# Designing a minibinder against the Clp R domain of ClpB

The target is the Clp R domain of the chaperone ClpB from Propionibacterium freudenreichii subsp. shermanii. The site lies across helices and neighbouring loops, including the start of the chain.

Target sequence: TEKLTTMSRDAVTAAVRLALTKGNPTAEPVHLLHAMLMVPESSVAPLLKAVGADAARVDGAASAAIDKLPSSSGSSVAQPQLSGALARVLADAETRADKLGDQFVSTEHLLIALAEVDSDAKNILASNGVTTAALEKAFNDSRGD

The binder is a helical protein of 63 residues that begins without a reliable modelled position on the target.

Starting sequence: SEEDEEERFIAFLNRLFRLFVRALAGEGGGSEEADEELFELFLEMIRALAKFPRRRQEEAERQ

All structures and binding outcomes here are computed, and none is measured. Each variant is compared with the parent sequence, meaning the best design so far. Mutations are always in the binder, and target residues are identified as such.

## 1. Positions 21 and 46

Here valine 21 to serine, in helix 1, and isoleucine 46 to methionine, in helix 2, lower predicted binding. Both remove branched hydrophobic side chains, but neither parent nor variant docks reliably, so contacts offer no explanation.

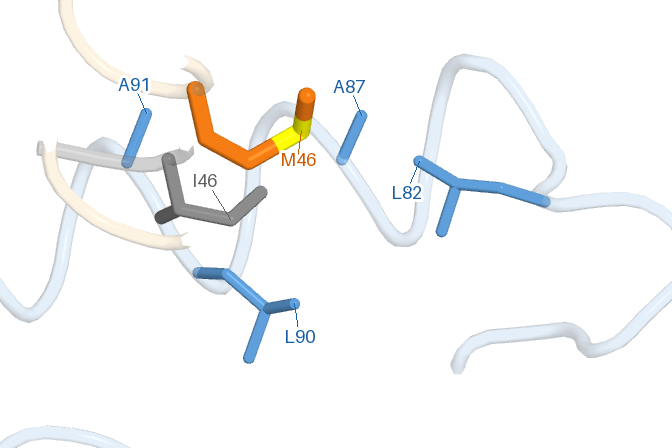
Isoleucine 46 to methionine near target Leu90 and Ala91, with the old side chain gray, the new one orange and target residues blue. These views use one predicted model apiece and draw its polar contacts as dashes; a bond that most other predictions lack is treated as absent in the text.

## 2. Positions 22 and 25

Arginine 22 to alanine and alanine 25 to glutamine, both in helix 1, may render the binder about as potent as the parent sequence, by prediction. Ala22 grazes target Gln79 and the longer Gln25 rests on target Leu20, but the parent stays.

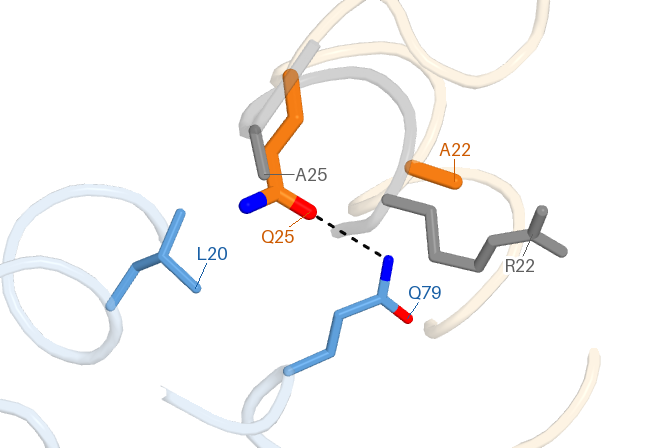
Arginine 22 to alanine and alanine 25 to glutamine, with target Leu20 and Gln79.

## 3. Positions 20 and 46

Introducing phenylalanine 20 to methionine and isoleucine 46 to phenylalanine decreases predicted affinity. Helix 1 loses an aromatic ring and helix 2 gains one. With no dependable pose before or after, the cause is unclear.

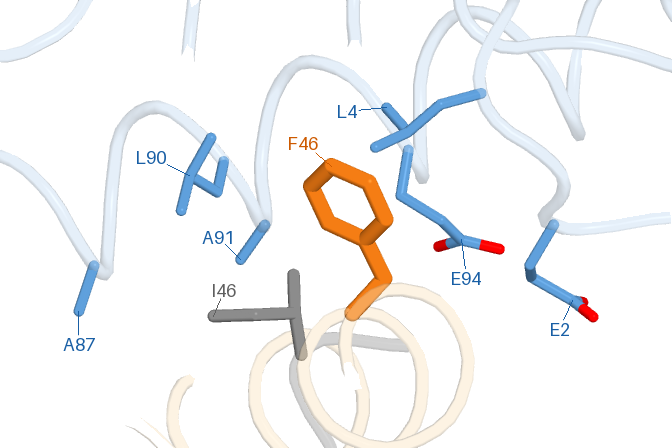
Isoleucine 46 to phenylalanine near target Ala87, Leu90 and Ala91.

## 4. Positions 22 and 47

Arginine 22 to alanine with arginine 47 to lysine leaves a roughly equal binder in the prediction. Ala22 again brushes target Gln79. Lys47, in helix 2, lies against target Glu94 and hydrogen bonds to the backbone of target Thr1. Neither mutation is kept.

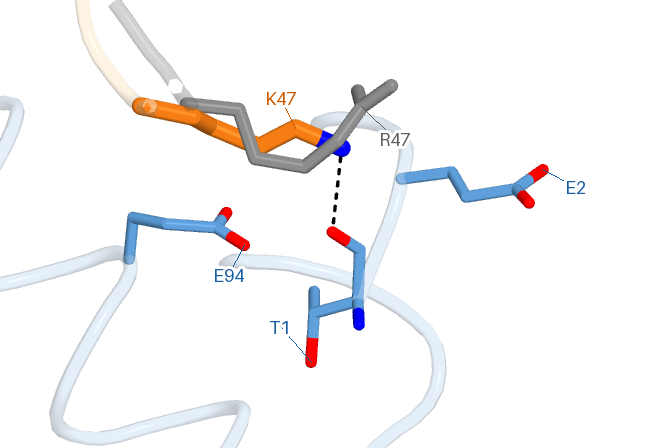
Arginine 47 to lysine, with target Thr1, Glu2 and Glu94.

## 5. Positions 40 and 50

Here glutamate 40 to histidine and alanine 50 to serine keep predicted binding about steady. Helix 2 loses a negative charge and gains a hydroxyl, yet the binder still finds no settled position. The parent remains.

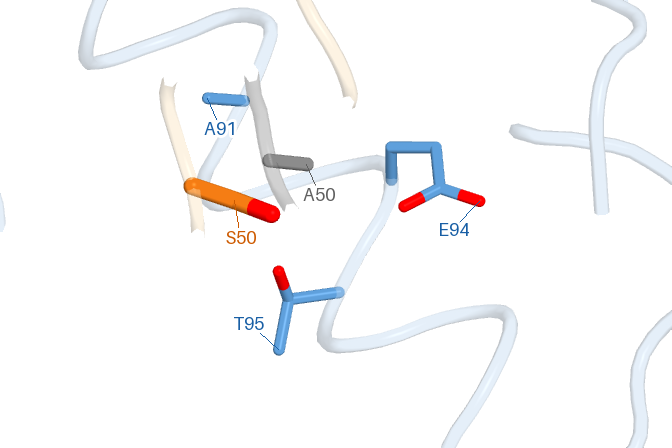
Alanine 50 to serine near target Ala91, Glu94 and Thr95.

## 6. Positions 25 and 43

Alanine 25 to glutamine and leucine 43 to tryptophan may render the binder far more potent, according to the model. A defined pose appears, with Gln25 against target Leu20 and hydrogen bonded to target Gln79. Trp43, in helix 2, covers target Leu4, Leu90 and Val105 and hydrogen bonds to target Glu94.

Tryptophan offers both a broad nonpolar face and a hydrogen bond donor, which suits a greasy patch beside an acid. Gln25 brought no gain in variant 2, suggesting that Trp43 matters, though the two may cooperate. This becomes the parent sequence.

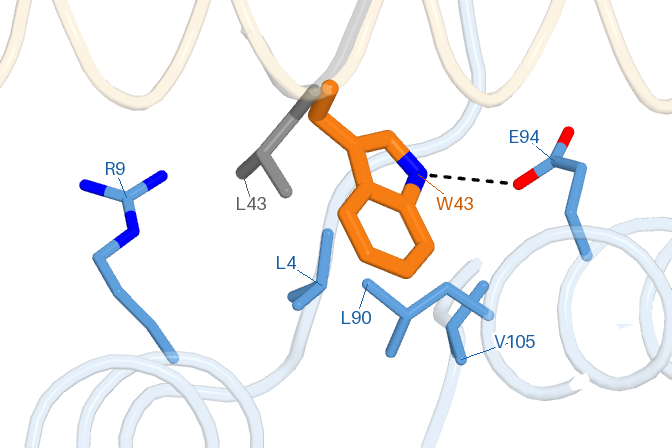
Leucine 43 to tryptophan, with target Leu4, Leu90, Glu94 and Val105.

## 7. Positions 39 and 46

Introducing phenylalanine 39 to isoleucine and isoleucine 46 to leucine greatly decreases predicted affinity. In the parent's helix 2, Phe39 meets target Leu4, Arg9 and Val12, and Ile46 meets target Leu90 and Ala91. The variant no longer docks reliably. Both replacements are hydrophobic, so shape probably matters at one or both positions.

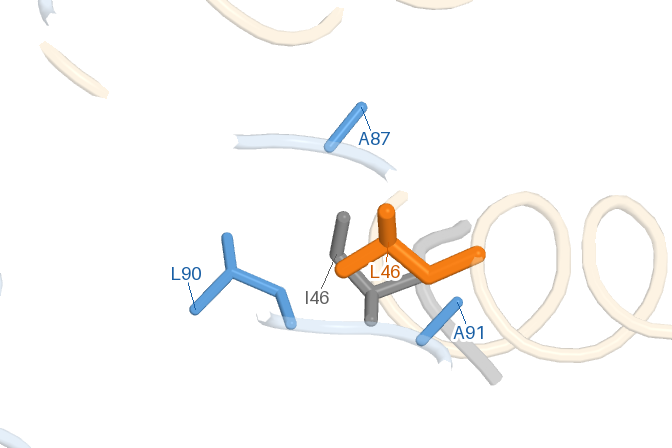
Isoleucine 46 to leucine, with target Ala87, Leu90 and Ala91.

## 8. Positions 17 and 43

Phenylalanine 17 to valine with tryptophan 43 to serine leaves a much weaker predicted binder. Phe17, in helix 1, sits against target Val16, Gln81 and Leu82, while Trp43 covers the patch around target Leu90. The pose is lost, plausibly because the small replacements cannot fill the space of either ring.

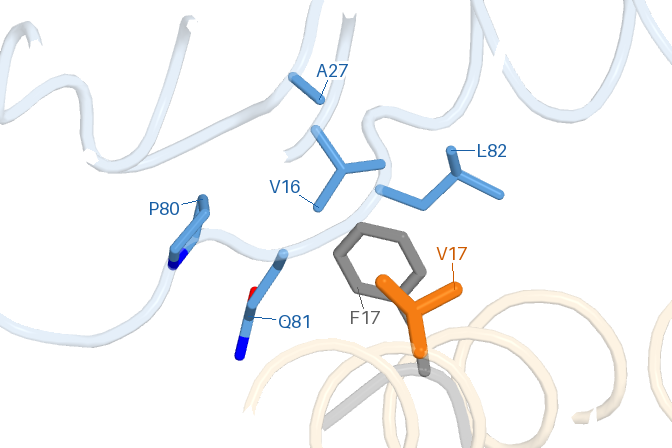
Phenylalanine 17 to valine, with target Val16, Gln81 and Leu82.

## 9. Positions 21 and 47

Here valine 21 to arginine and arginine 47 to asparagine sharply lower predicted binding. In the parent, Val21 nestles among target Leu20, Gln79 and Pro80, and Arg47 reaches target Glu94. The variant has no trustworthy pose. A long charged residue may fit poorly in valine's niche, and asparagine gives up reach and charge beside an acid.

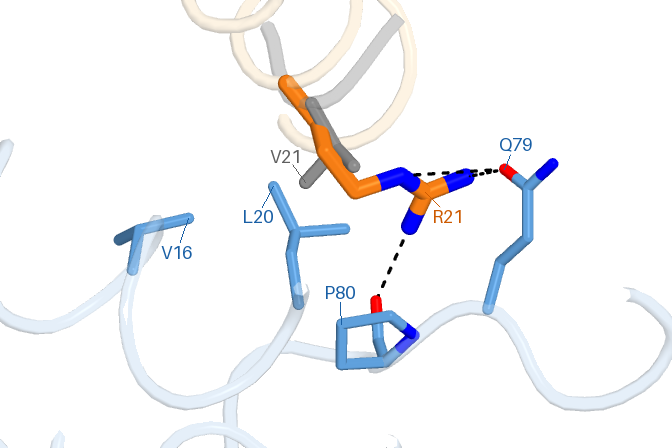
Valine 21 to arginine, with target Leu20, Gln79 and Pro80.

## 10. Positions 14 and 17

Asparagine 14 to glutamate and phenylalanine 17 to glutamate may render the binder far less potent, as modelled. Asn14 lies against target Leu82 and hydrogen bonds to its backbone, with Phe17 packed alongside. Reliable docking disappears. Charged glutamate cannot normally donate a hydrogen bond and is costly to bury, and either property could contribute.

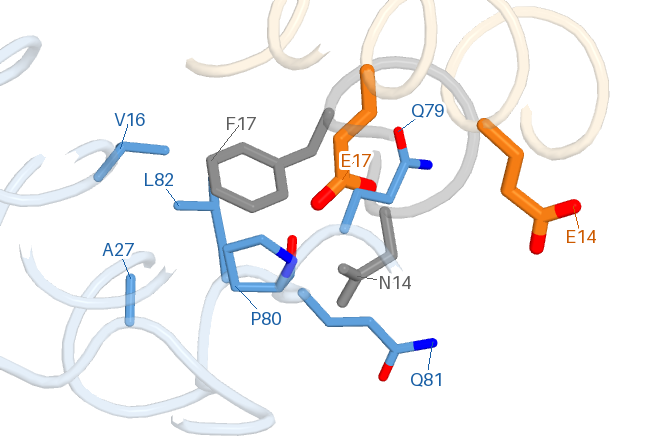
Asparagine 14 and phenylalanine 17 to glutamate, with target Val16, Gln81 and Leu82.

## 11. Positions 10 and 43

Introducing isoleucine 10 to glutamate and tryptophan 43 to methionine decreases predicted affinity. Ile10, in helix 1, skims target Gly84, whereas Glu10 makes no lasting contact. Met43 still touches target Leu4 and Glu94 but loses the hydrogen bond and the packing with target Leu90 and Val105, so it seems only a partial substitute. Binder Asn14 also releases target Leu82, despite gains elsewhere.

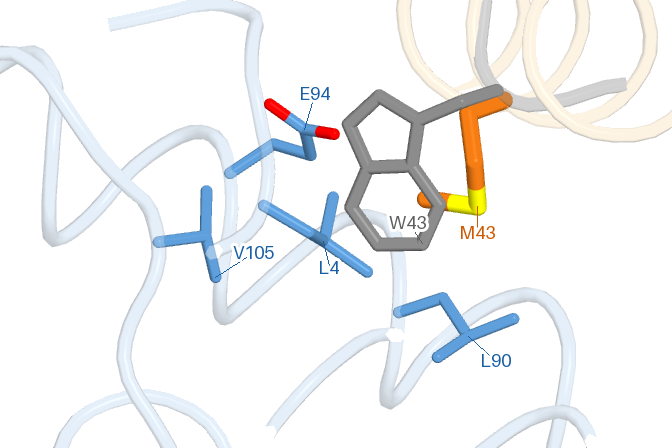
Tryptophan 43 to methionine, with target Leu4, Leu90, Glu94 and Val105.

## 12. Positions 35 and 54

Aspartate 35 to glutamine with arginine 54 to lysine leaves a stronger predicted binder. Neither original residue holds the target. Gln35, in helix 2, only brushes target Arg9 and Arg17, and Lys54, in helix 3, makes no persistent contact. These contacts do little to explain the gain, but both mutations enter the parent sequence.

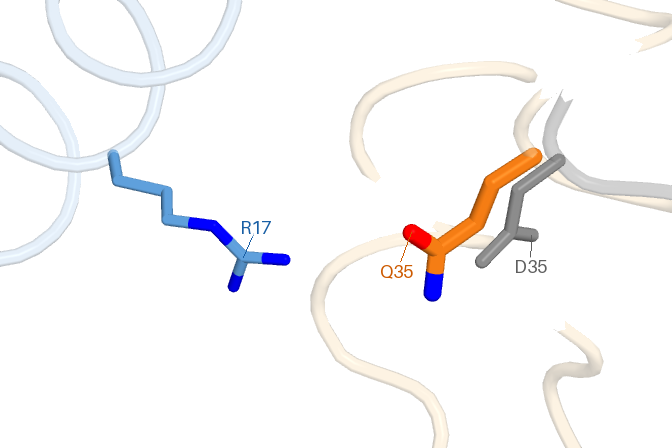
Aspartate 35 to glutamine, with target Arg17.

## 13. Positions 17 and 24

Here phenylalanine 17 to alanine and leucine 24 to tyrosine greatly lower predicted binding. Ala17 loses the ring's packing on target Val16, Gln81 and Leu82. Leu24, in helix 1, touches target Thr13, Val16 and Arg17; Tyr24 gives up target Val16 but hydrogen bonds to the arginine. Binder Val21 also slips off target Leu20 and Pro80. The lost packing probably outweighs the new bond.

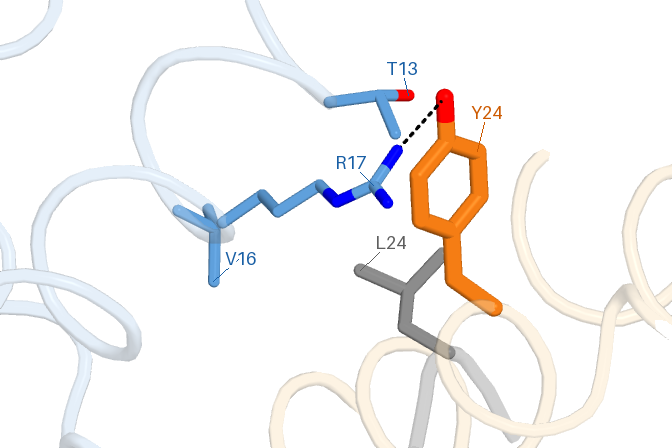
Leucine 24 to tyrosine, with target Thr13, Val16 and Arg17.

## 14. Positions 21 and 39

Valine 21 to proline and phenylalanine 39 to tyrosine may render the binder much less potent, by prediction. Pro21 keeps target Gln79 but loses Leu20 and Pro80, and Tyr39 loses target Val12. Binder Phe20 and Leu24 also shed contacts, although Glu36 gains a salt bridge to target Arg9. Proline may distort helix 1, and tyrosine's hydroxyl may fit poorly in the nonpolar patch.

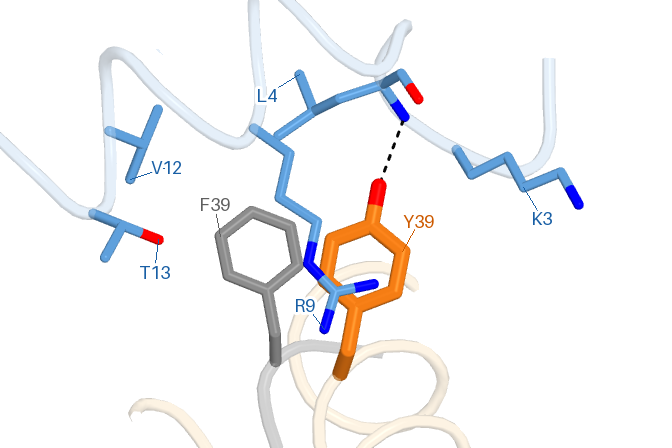
Phenylalanine 39 to tyrosine, with target Leu4, Arg9 and Val12.

## 15. Positions 13 and 40

Introducing leucine 13 to alanine and glutamate 40 to aspartate increases predicted affinity. Leu13 packs against target Leu82, which Ala13 only grazes. Asp40 forms a salt bridge with target Arg9, where Glu40 had no stable contact.

Along helix 1, Glu6 now pairs with target Arg88, Ile10 meets target Ala87, and Asn14 hydrogen bonds to target Gln81. The smaller alanine may let this helix settle, and the shorter acid may place its charge better, but their effects cannot be separated. Both are carried forward.

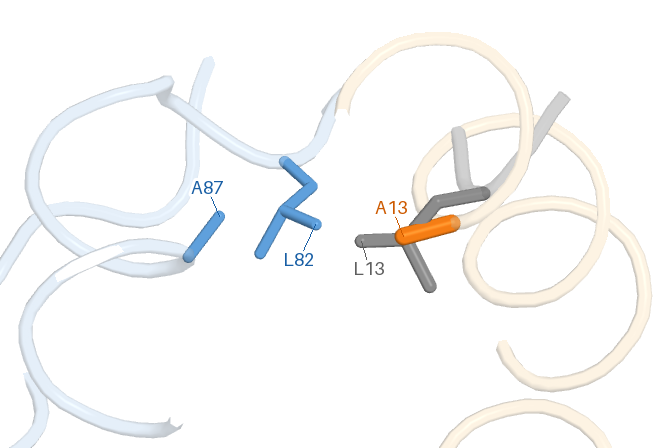
Leucine 13 to alanine, with target Leu82 and Ala87.

## 16. Positions 6 and 39

Glutamate 6 to serine with phenylalanine 39 to tryptophan leaves a far weaker predicted binder. Ser6 forfeits the salt bridge to target Arg88. Trp39 retains the old packing and adds a hydrogen bond to target Glu2. However, binder Phe20 and Ala50 lose contacts, and binder Arg47 approaches the like charge of target Lys3. The missing bridge, a shift around the larger ring, or both may be responsible.

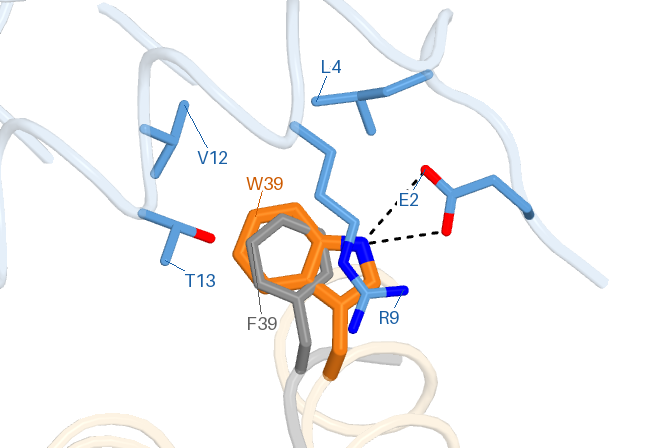
Phenylalanine 39 to tryptophan, with target Glu2, Leu4, Arg9 and Val12.

## 17. Positions 42 and 57

Here phenylalanine 42 to leucine and glutamine 57 to alanine lower predicted binding. Phe42, in helix 2, spans target Leu82 and Leu90, while Leu42 scarcely reaches the former. Binder Ile10, Asn14 and Phe17 also lose contacts. Position 57, in helix 3, has no steady contact either way, so the lost ring is the likelier cause.

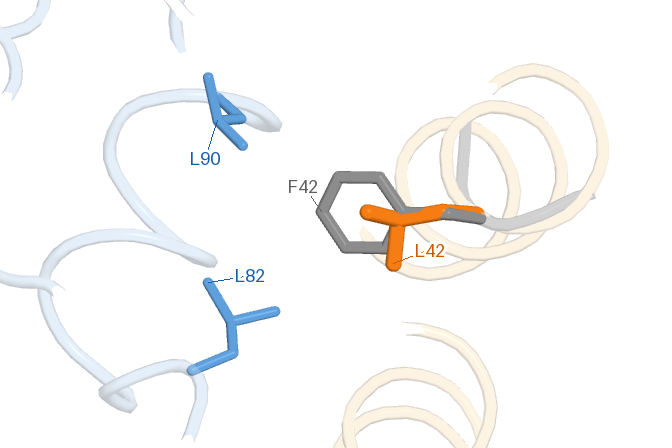
Phenylalanine 42 to leucine, with target Leu82 and Leu90.

## 18. Positions 18 and 47

Arginine 18 to leucine and arginine 47 to lysine may render the binder about equally potent, as computed. Leu18 rests on target Gln81 just as arginine does. Lys47 loses the salt bridge to target Glu94 but still lies against it and also touches target Thr1. Binder Arg22 gains a hydrogen bond to target Gln79, perhaps compensating. The parent stays.

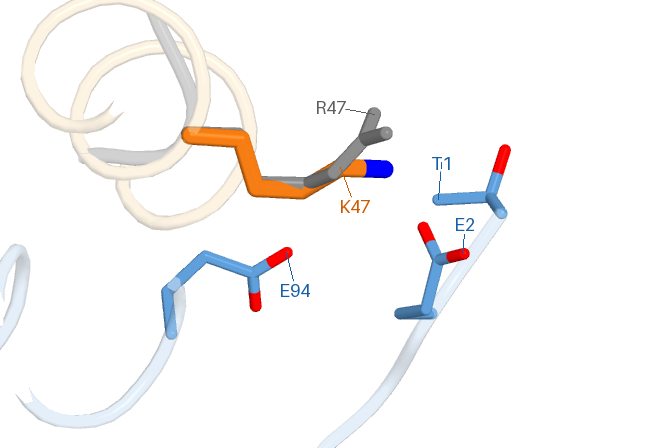
Arginine 47 to lysine, with target Thr1, Glu2 and Glu94.

## 19. Positions 47 and 59

Introducing arginine 47 to lysine and glutamate 59 to arginine leaves predicted affinity essentially unchanged. Lys47 again touches target Glu94 without the salt bridge, suggesting that the bridge is dispensable. Glu59, in helix 3, has no steady contact, while Arg59 sits near the like-charged target Lys99 at no evident cost. Neither mutation is adopted.

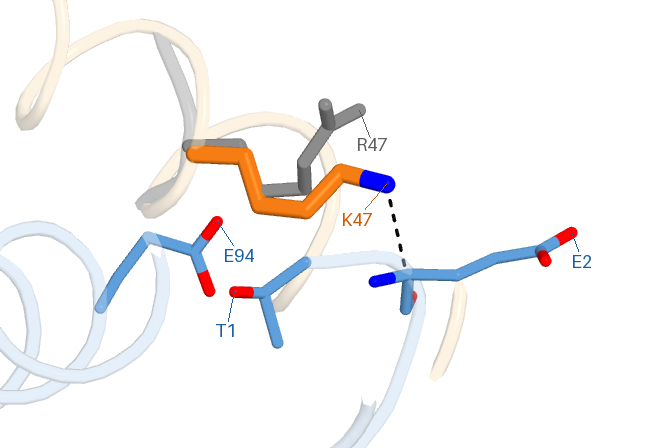
Arginine 47 to lysine beside target Thr1, Glu2 and Glu94.

## What the predictions favor

The best design is variant 15, which carries Ala13, Gln25, Gln35, Asp40, Trp43 and Lys54. It has a confidently modelled interface and far stronger predicted binding than the start.

Final sequence: SEEDEEERFIAFANRLFRLFVRALQGEGGGSEEAQEELFDLFWEMIRALAKFPKRRQEEAERQ

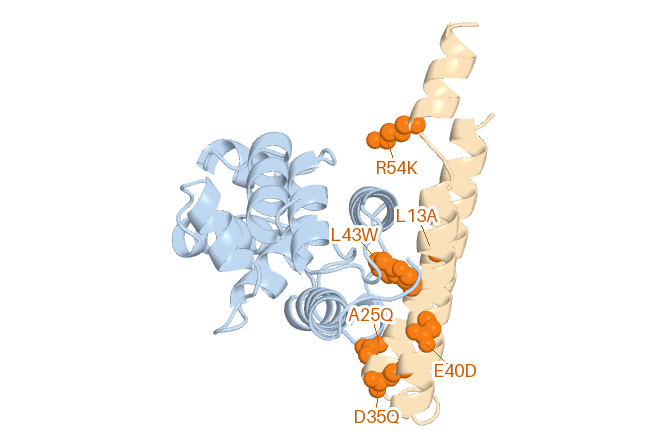
The final complex, with the target pale blue, the binder pale orange and side chains that differ from the start as orange spheres.

The predictions favor a closely fitted hydrophobic face on helices 1 and 2, although mutations come in pairs, so each position's role is inferred. In helix 1, Phe17 lies by target Val16 and Leu82, compact Val21 by target Leu20 and Pro80, and Leu24 by target Thr13 and Val16. In helix 2, Phe39 meets target Leu4 and Val12, while Phe42, Trp43 and Ile46 surround target Leu90.

Polar side chains border this face. The favored design offers amides at 14 and 25 to target Gln81, the Leu82 backbone and Gln79, and acids at 6 and 40 to target Arg88 and Arg9. It has a small residue at 13, and Trp43 hydrogen bonds to target Glu94. Position 47 accepts arginine or lysine, and helix 3 contributes little direct contact.

The predictions argue against shrinking the rings at 17, 42 and 43, exchanging Phe39 even for another aromatic, or placing charge or proline in the packed face. On this target, a new hydrogen bond appears to be poor compensation for disturbed packing.